Designing a nanobody against ribosomal protein uL6

A surface that mixes exposed aromatic rings with lysines poses two chemical problems at once. The rings invite a nonpolar cover, while the charged amines need water or a polar partner. Our target, a large ribosomal subunit protein uL6 alpha-beta domain-containing protein from plants of the 50 kb inversion clade, offers such a surface on its strands and adjoining loops. All structures and changes in binding here are computed predictions, with no laboratory measurement behind them.

Target sequence: MEAKYFRFLKIVGVGYKARAEAAGRLLLLKLGYSHEVELTVPPAVRVFCFKNNVVCCTGIDKQRVHQFAATVRNCKPPEVYKGKGIMYVDEVIKKKQGKKSK

Starting nanobody: QVQLQESGGGLVQAGGSLRLSCAASGTIHSLIAMGWYRQAPGKEREFVATIFEGGRTMYADSVKGRFTISRDNAKNTVYLQMNSLKPEDTAVYYCAVLDDDDDDYVPAEFYWGQGTQVTVSS

This is the structural model for those sequences.
């Protein structure tokens, strides 16, 4: 199993879900629309889903991994106030020490 | 709110072995991914290995066959067994974990350790 780049997304919202099918070549998203959003995963990218609300995009090509992750995020960008939607979760978004003091 | 404690780094001769450990503590919900990255001077941080909560593992091509990642879920600890070390493996190794709260309104959070130096001499 070969990988070099990862992009994680969290799907935030009641009833919002993600699942991967076709061995990680098809991503299906329930995002509160009247229909399920269906995304074909390009050959250079593989997806895995965890707990129906975390999506991992991985591959050896950084640009293609990030491009697909952006496509996923753009299906339901986060709302201004509540933050519902699809959000990136990676080292660029989060600080290593967190925000809480002991 | 996850704290990571790395250990096991050091100086070793080429061909030798080291075992890195990283223990997670604090407020932990579900560590869906635990892994290792490394950064050599003047280079970008690069992926080394990851292990997911289901046991699936992935490795960078440069370490495949030489490094083995494992985790102990009871101890919230990830290990990296590094064999057949080469001078190009010299880097600061960072532990990283992805903790996911089951709350639908709370984002998953990625946490990093402070890094441990691995130096492989010829």
């Amino acid at each position: 199993m070969e990988a070099k780049y990862f992009r994680f997304l969290k799907i935030v919202g009641v009833g919002y879900k993600a699942r991967a099918e076709a061995a990680g070549r098809l991503l299906l998203l329930k995002l509160g629309y009247s229909h399920e959003v269906e995304l074909t995963v390009p050959p250079a990218v593989r997806v895995f889903c965890f707990k129906n609300n975390v999506v991992c995009c991985t591959g050896i090509d950084k640009q293609r991994v990030h491009q697909f992750a952006a496509t996923v995020r753009n299906c339901k960008p986060p709302e201004v106030y509540k933050g519902k939607g699809i959000m990136y979760v990676d080292e660029v978004i989060k600080k290593k020490q967190g925000k809480k003091s002991k | 709110q996850v704290q990571l404690q790395e250990s096991g780094g050091g100086l070793v001769q080429a061909g030798g072995s080291l075992r890195l450990s990283c223990a997670a503590s604090g407020t932990i919900h579900s560590l869906i991914a635990m892994g290792w990255y490394r950064q050599a001077p003047g280079k970008e941080r690069e992926f080394v290995a990851t292990i997911f909560e289901g046991g699936r593992t992935m490795y960078a091509d440069s370490v495949k066959g030489r490094f083995t990642i494992s985790r102990d879920n009871a101890k919230n600890t990830v290990y990296l067994q590094m064999n057949s070390l080469k001078p190009e493996d010299t880097a600061v190794y960072y532990c990283a974990v992805l903790d996911d709260d089951d709350d639908d309104y709370v984002p998953a959070e990625f946490y990093w350790g402070q890094g441990t130096q691995v130096t492989v001499s010829s």

Residues are numbered sequentially along each chain, without an antibody numbering scheme. At the start, the binder's CDR2 and nearby framework cover target F6, F8, F48 and F50, while its aspartate-rich CDR3 meets target K10 and K51. Each trial modifies the baseline, meaning the best design so far, and is compared with it.

Trial 1 makes T57N/M58F in CDR2, and predicted affinity rises. Binder position 57 only grazes target M1 before and after. At 58, the phenylalanine keeps the methionine's contacts with target M1, A3, F6 and F48 but gives up target T58. Binder F52 also reaches target F48, while the salt bridge from binder D100 to target K51 disappears. A ring plausibly fits well among the target's rings, although the two substitutions are not tested separately. Both enter the baseline.

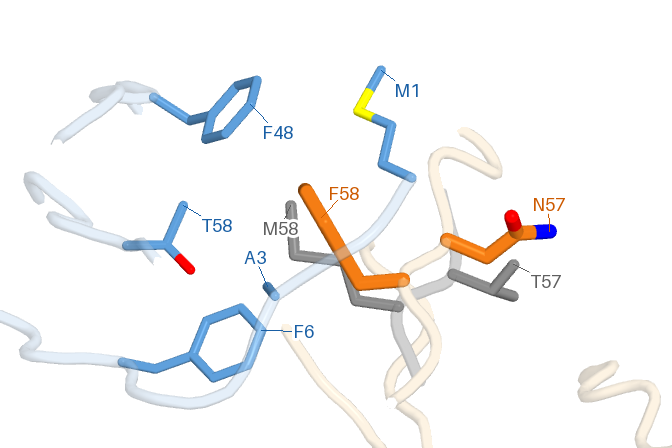
M58F and T57N near target M1, A3, F6, F48 and T58, with old side chains in gray, new ones in orange and target residues in blue. In every panel, a dashed line is a polar contact in that particular model; some don't hold up in repeat predictions, and the text doesn't count them.

With S30F/F58I, trial 2 is expected to give a weaker binder. In CDR1, F30 rests against target K51, which the serine hardly reached. I58 still touches target A3, F6 and F48 but loses M1, and the pose shifts. A branched aliphatic group may replace a flat ring poorly, or the added bulk at 30 may displace the binder. The baseline stays.

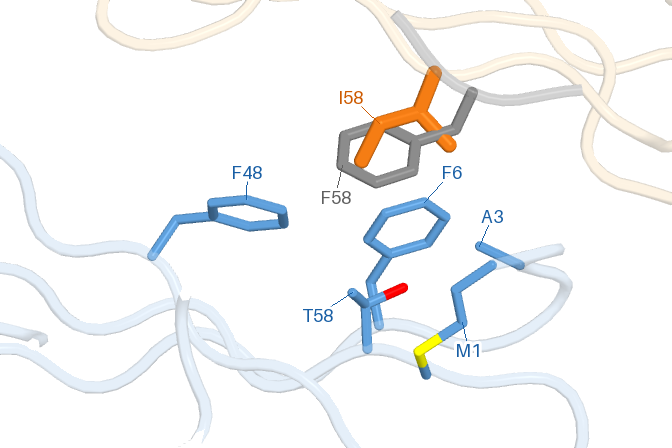
F58I beside target M1, A3, F6, F48 and T58.

Trial 3 introduces F52E/Y59W in CDR2, and predicted affinity falls sharply. In the baseline, binder F52 lies against target F8, F48 and F50, and binder Y59 forms backbone hydrogen bonds with target M1 and A3. The variant has no reliable pose, so its contacts are unknown. Putting a carboxylate among nonpolar rings is a likely cost, since it must shed water with little in return.

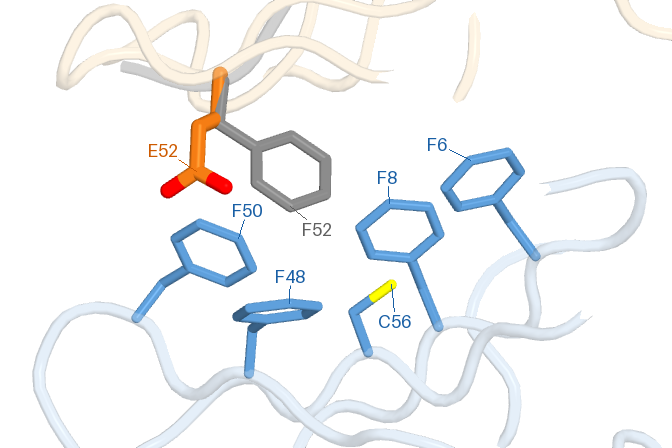
F52E overlaid on the baseline pose, with target F6, F8, F48, F50 and C56.

I32D/F52Y/Y59W, in trial 4, is predicted to be strongly deleterious. Again no trustworthy complex emerges. Binder I32 in CDR1 had touched target F50 and V54, so aspartate brings charge to a nonpolar spot. Tyrosine keeps the ring at 52 but adds a hydroxyl that needs room and a partner. Either could contribute, as could Y59W.

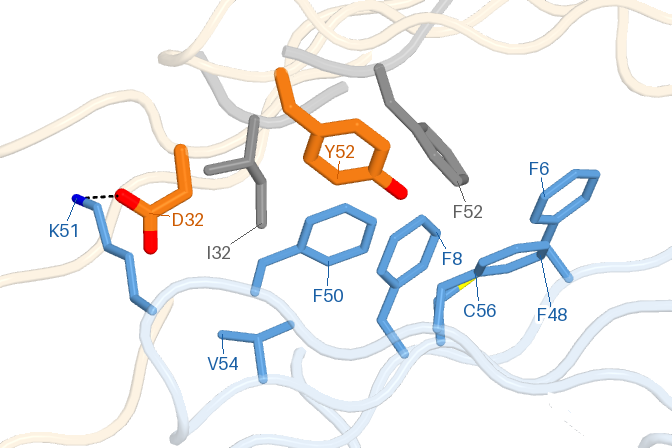
F52Y and I32D near target F6, F8, F48, F50, K51, V54 and C56.

Trial 5, S30D/F58M/V106S, is predicted to bind worse. Binder D30 and D100 both gain salt bridges to target K51. However, M58 trades target A3 for T58, binder F52 loses target F48, and S106 in CDR3 lacks the backbone hydrogen bond that valine made to target K10. The added ion pairs apparently do not make up for these losses, and the baseline is retained.

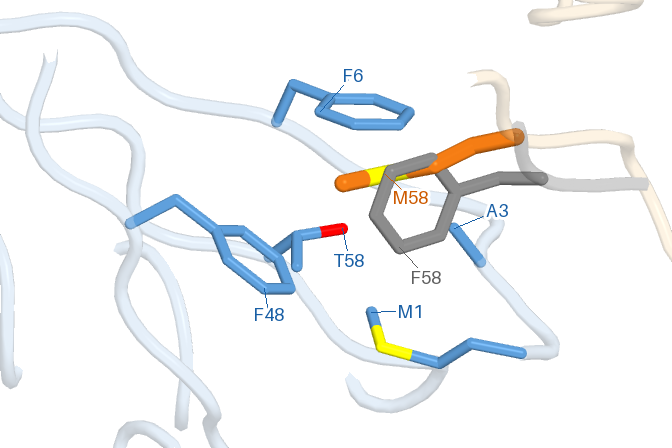
F58M with target M1, A3, F6, F48 and T58.

For F52W/R56L in trial 6, the prediction is a much weaker binder. Its placement is too uncertain to interpret. Tryptophan may be too large for the space binder F52 occupies, while leucine at CDR2 position 56 replaces a long arginine that lay against target M1 and F48.

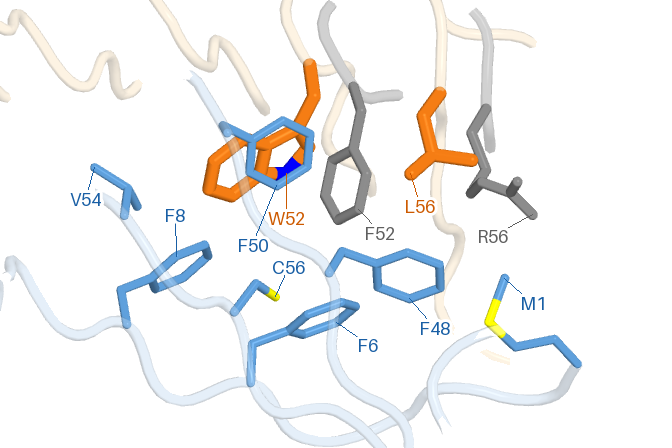
F52W and R56L near target M1, F6, F8, F48, F50, V54 and C56.

Trial 7 combines F52L/D103Q and is predicted to bind far worse. No dependable pose results. Binder D103 in CDR3 only brushed target K10, so suspicion falls mainly on position 52, where leucine remains hydrophobic but lacks a broad, flat face.

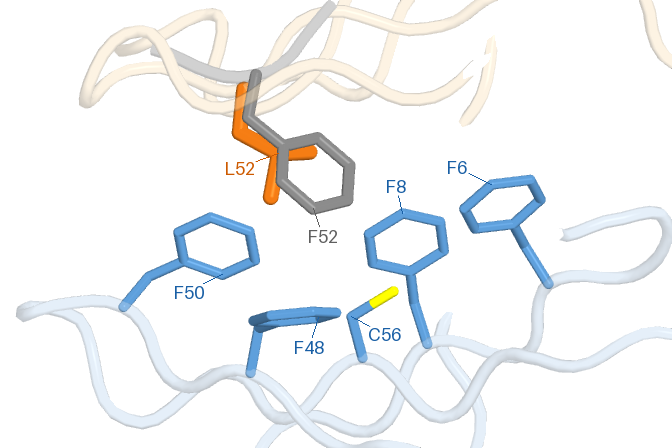
F52L among target F6, F8, F48, F50 and C56.

In trial 8, F52L/Y59L produces a large drop in predicted affinity. The complex is again poorly defined. The hydrogen bonds from binder 59 to target M1 and A3 use the backbone, which leucine could in principle still supply. The missing ring at 52 is the simpler explanation, though it is not isolated.

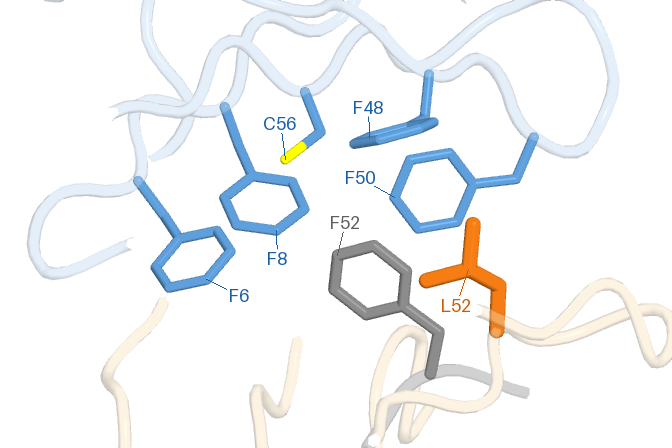
F52L shown against target F6, F8, F48, F50 and C56.

Trial 9 tests F52Q/D100S, which is predicted to be deleterious. Binder Q52 keeps target F50 but loses F8 and F48. In CDR3, S100 replaces the salt bridge to target K10 with a hydrogen bond, and binder D101 loses its backbone bond to that lysine. New salt bridges join binder E53 to target K51 and binder D104 to target K17, yet they seem insufficient to offset the losses. The trial 1 design remains the baseline.

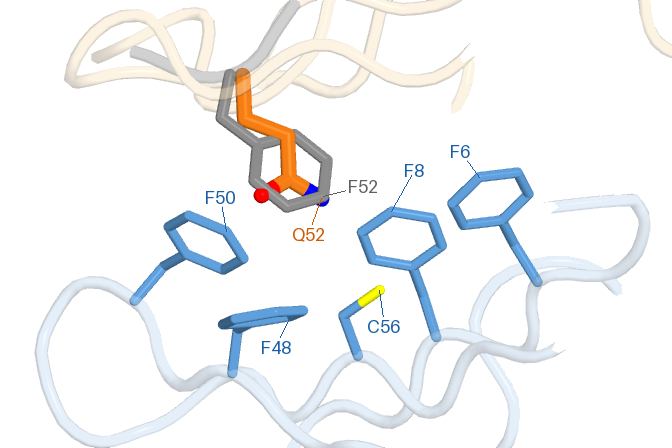
F52Q with target F6, F8, F48, F50 and C56.

Trial 10 changes CDR3 with D102E/A108L/E109W, and predicted affinity falls steeply. The original residues made only glancing contacts: binder D102 with target K51 and N53, A108 with target K10 and V89, and E109 with target V89. All three replacements are larger and might crowd the loop, but without a credible pose the cause stays open.

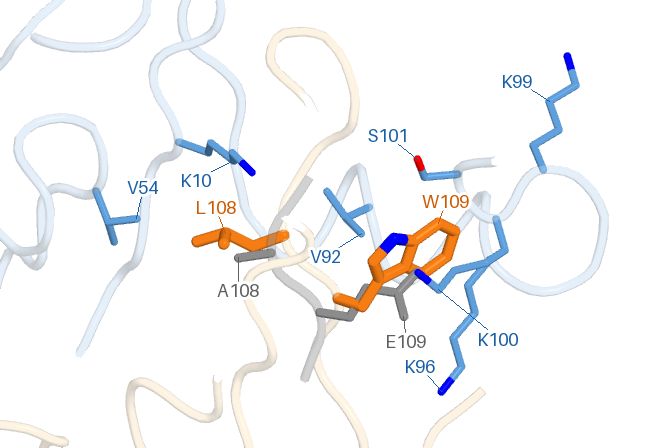
E109W and A108L near target K10, V54, V92, K96, K99, K100 and S101.

Trial 11 changes CDR3 with D100N/E109M, and predicted affinity rises. Where aspartate formed a salt bridge to target K10, binder N100 hydrogen-bonds to target K10 and N53 and packs against V54. An amide can both donate and accept hydrogen bonds, and it is easier to bury beside a valine than a carboxylate is, which may explain the gain. M109, like the glutamate, only skims target V89, and binder D104 gains contact with target G13. Both substitutions are carried forward.

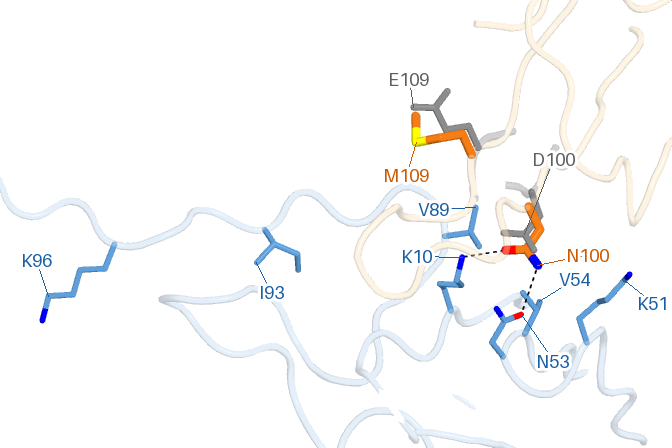
D100N and E109M near target K10, K51, N53, V54, V89, I93 and K96.

D103R/V106A, in trial 12, is expected to make a stronger binder. R103 has no persistent target contact, whereas the aspartate brushed target K10. A106 preserves the backbone hydrogen bond to that lysine, and binder D104 loses target G13. These contacts do not explain the improvement. The variant becomes the baseline.

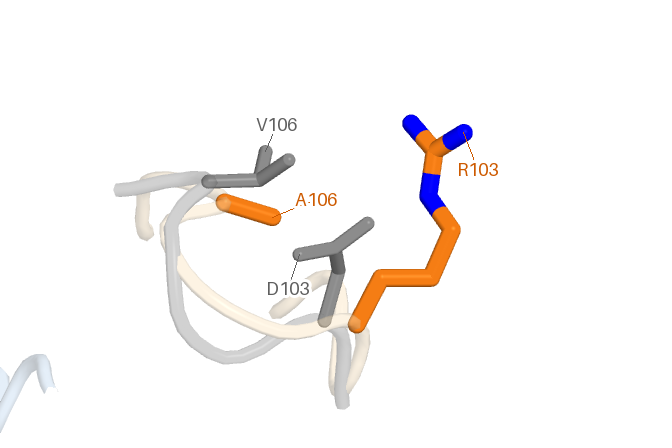
V106A and D103R, with no target residue close enough to be drawn.

Trial 13, F52L/Y105F, is predicted to bind worse. Binder F52 now spans target F6, F8, F48 and F50, and leucine retains only F50. In CDR3, Y105 lies against target V12, K82 and K84, and removing its hydroxyl coincides with losing K82. Binder A33 picks up target F8, but binder A108 loses target K10. Reduced coverage at either substituted position could be responsible, and neither substitution is kept.

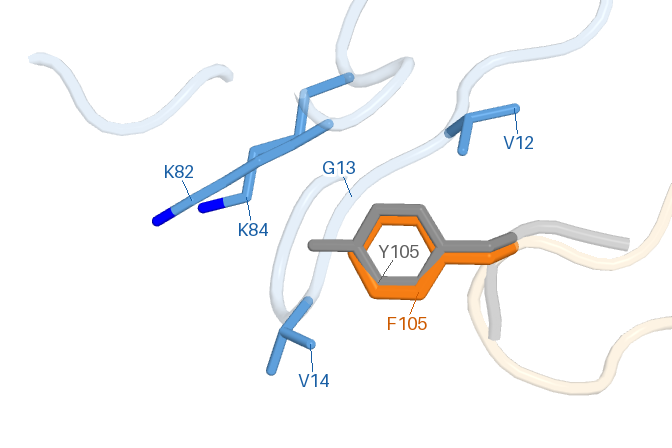
Y105F beside target V12, G13, V14, K82 and K84.

With F52L/D101Q in trial 14, predicted affinity falls a long way. Binder Q101 keeps the backbone hydrogen bond to target K10. L52 holds target F8 and F50 but loses F6 and F48, and binder I32 loses target F50. Although binder A33 gains target F8 and A108 gains target V89, the pattern suggests that leucine cannot span the aromatic patch.

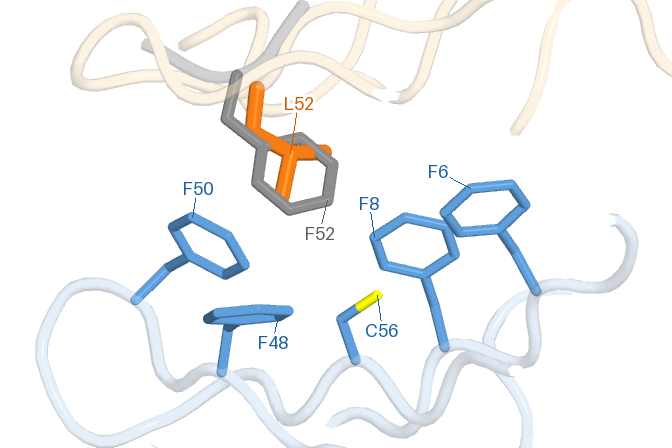
F52L facing target F6, F8, F48, F50 and C56.

Trial 15 pairs F52L/N100Q and is expected to be a far weaker binder. There is no reliable pose. Besides the loss of the ring at 52, the extra methylene at 100 could move the amide out of register with target K10 and N53.

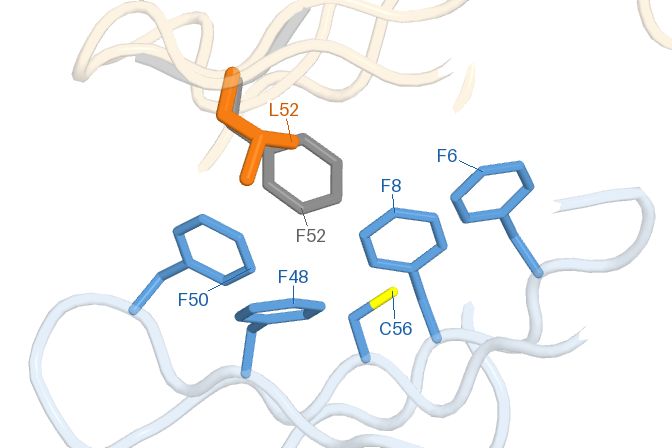
F52L overlaid on the baseline pose, with target F6, F8, F48, F50 and C56.

Trial 16 brings I32T/Y59E/D104V, a combination predicted to be beneficial. Binder T32 keeps target F50 and releases V54, while binder A33 gains target F8. Y59 by now only grazes target M1 and A3, and E59 makes no lasting contact. In CDR3, V104 touches target G13 as well as the V14 that aspartate already reached. Valine plausibly suits this uncharged loop segment better, though the credit cannot be divided. All three join the baseline.

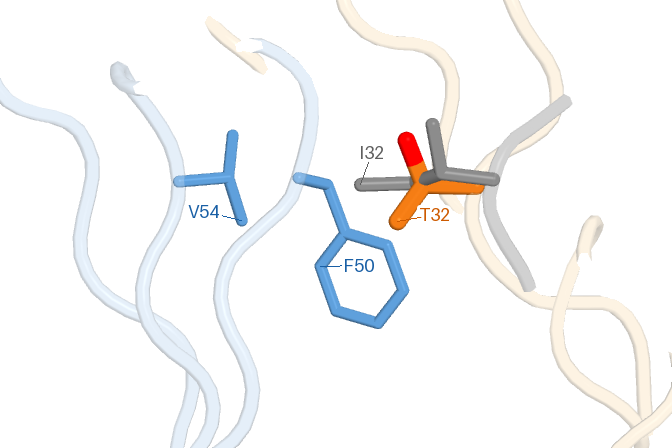
I32T beside target F50 and V54.

In trial 17, F52Y/Y105A is predicted to bind much worse. The binder cannot be placed with confidence. Alanine removes the ring that covered target V12, K82 and K84, while tyrosine at 52 brings a hydroxyl toward target F6, F48 and F50. Either could destabilize the complex.

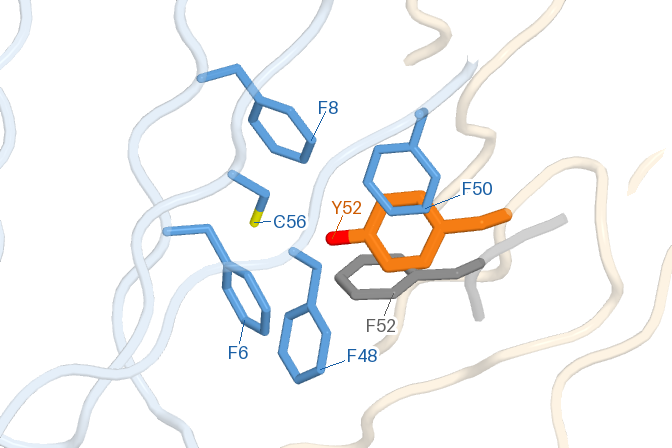
F52Y with target F6, F8, F48, F50 and C56.

Trial 18, Y105D/A108E, lowers predicted affinity greatly. Binder D105 forms no salt bridge with target K82 or K84 and only skims target V12 and M87. E108 loses the alanine's contact with target K10. Binder M109 moves against target K10 and V89, but binder A33 loses target F8, V104 loses target V14, and A106 loses its bond to target K10. The tyrosine probably uses the lysines' hydrocarbon stems as a packing surface, a role that a short acid cannot fill.

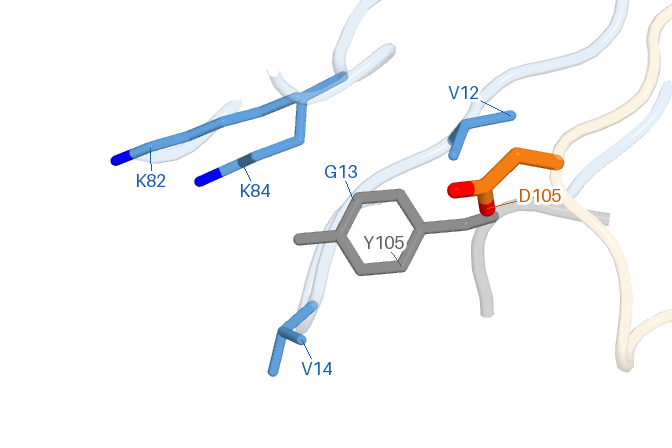
Y105D near target V12, G13, V14, K82 and K84.

D101E/A108L/F110R, in trial 19, is predicted to be highly deleterious. No dependable pose is found. In the baseline CDR3, D101 bonds through its backbone to target K10, A108 rests on that lysine, and F110 packs against target F8, V89 and D90, with a backbone hydrogen bond to D90. Arginine might pair with that aspartate but would sacrifice the aromatic packing, and leucine may crowd target K10.

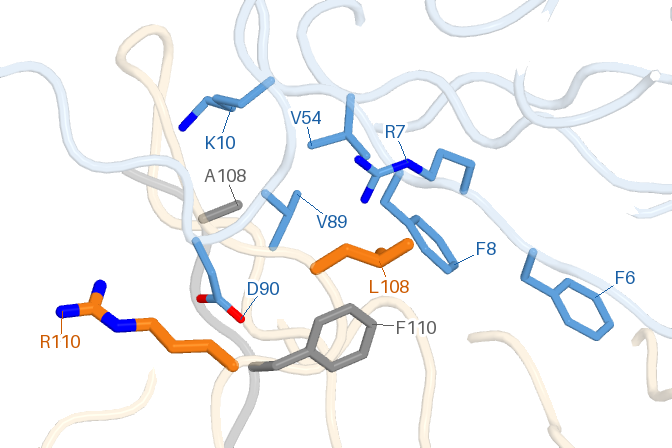
A108L and F110R overlaid on the baseline pose, with target F6, R7, F8, K10, V54, V89 and D90.

The best design overall comes from trial 16 and carries I32T/T57N/M58F/Y59E/D100N/D103R/D104V/V106A/E109M. Its interface is modelled with confidence, and it is predicted to bind far better than the starting nanobody.

Final nanobody: QVQLQESGGGLVQAGGSLRLSCAASGTIHSLTAMGWYRQAPGKEREFVATIFEGGRNFEADSVKGRFTISRDNAKNTVYLQMNSLKPEDTAVYYCAVLDNDDRVYAPAMFYWGQGTQVTVSS

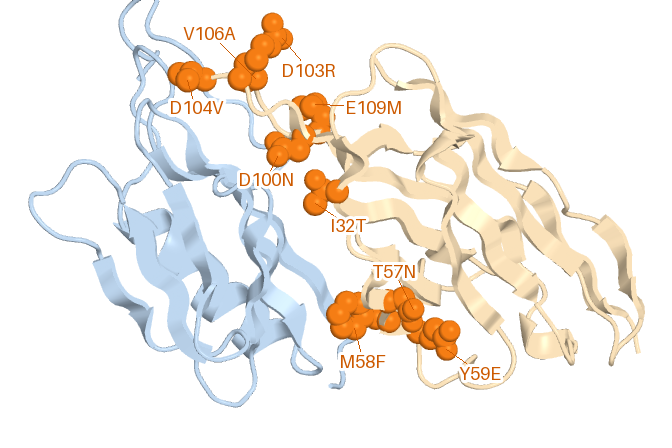
The final complex, with the target in pale blue, the binder in pale orange and side chains that differ from the start as orange spheres.

The predictions favor aromatic coverage of target F6, F8, F48 and F50, supplied by phenylalanines at binder 52, 58 and 110 with support from framework F47. The evidence is strongest at 52, where every variant with a replacement fares worse, though each also carries another substitution. Around target K10, they favor asparagine at binder 100, backbone hydrogen bonds from 101 and 106, and a small alanine at 108. Along target V12, G13, V14, K82 and K84, they favor valine at binder 104 and tyrosine at 105. The changes to avoid, on these predictions, are charge against the aromatic patch, bulk at 108, and acids added at the expense of packing simply because a lysine is nearby.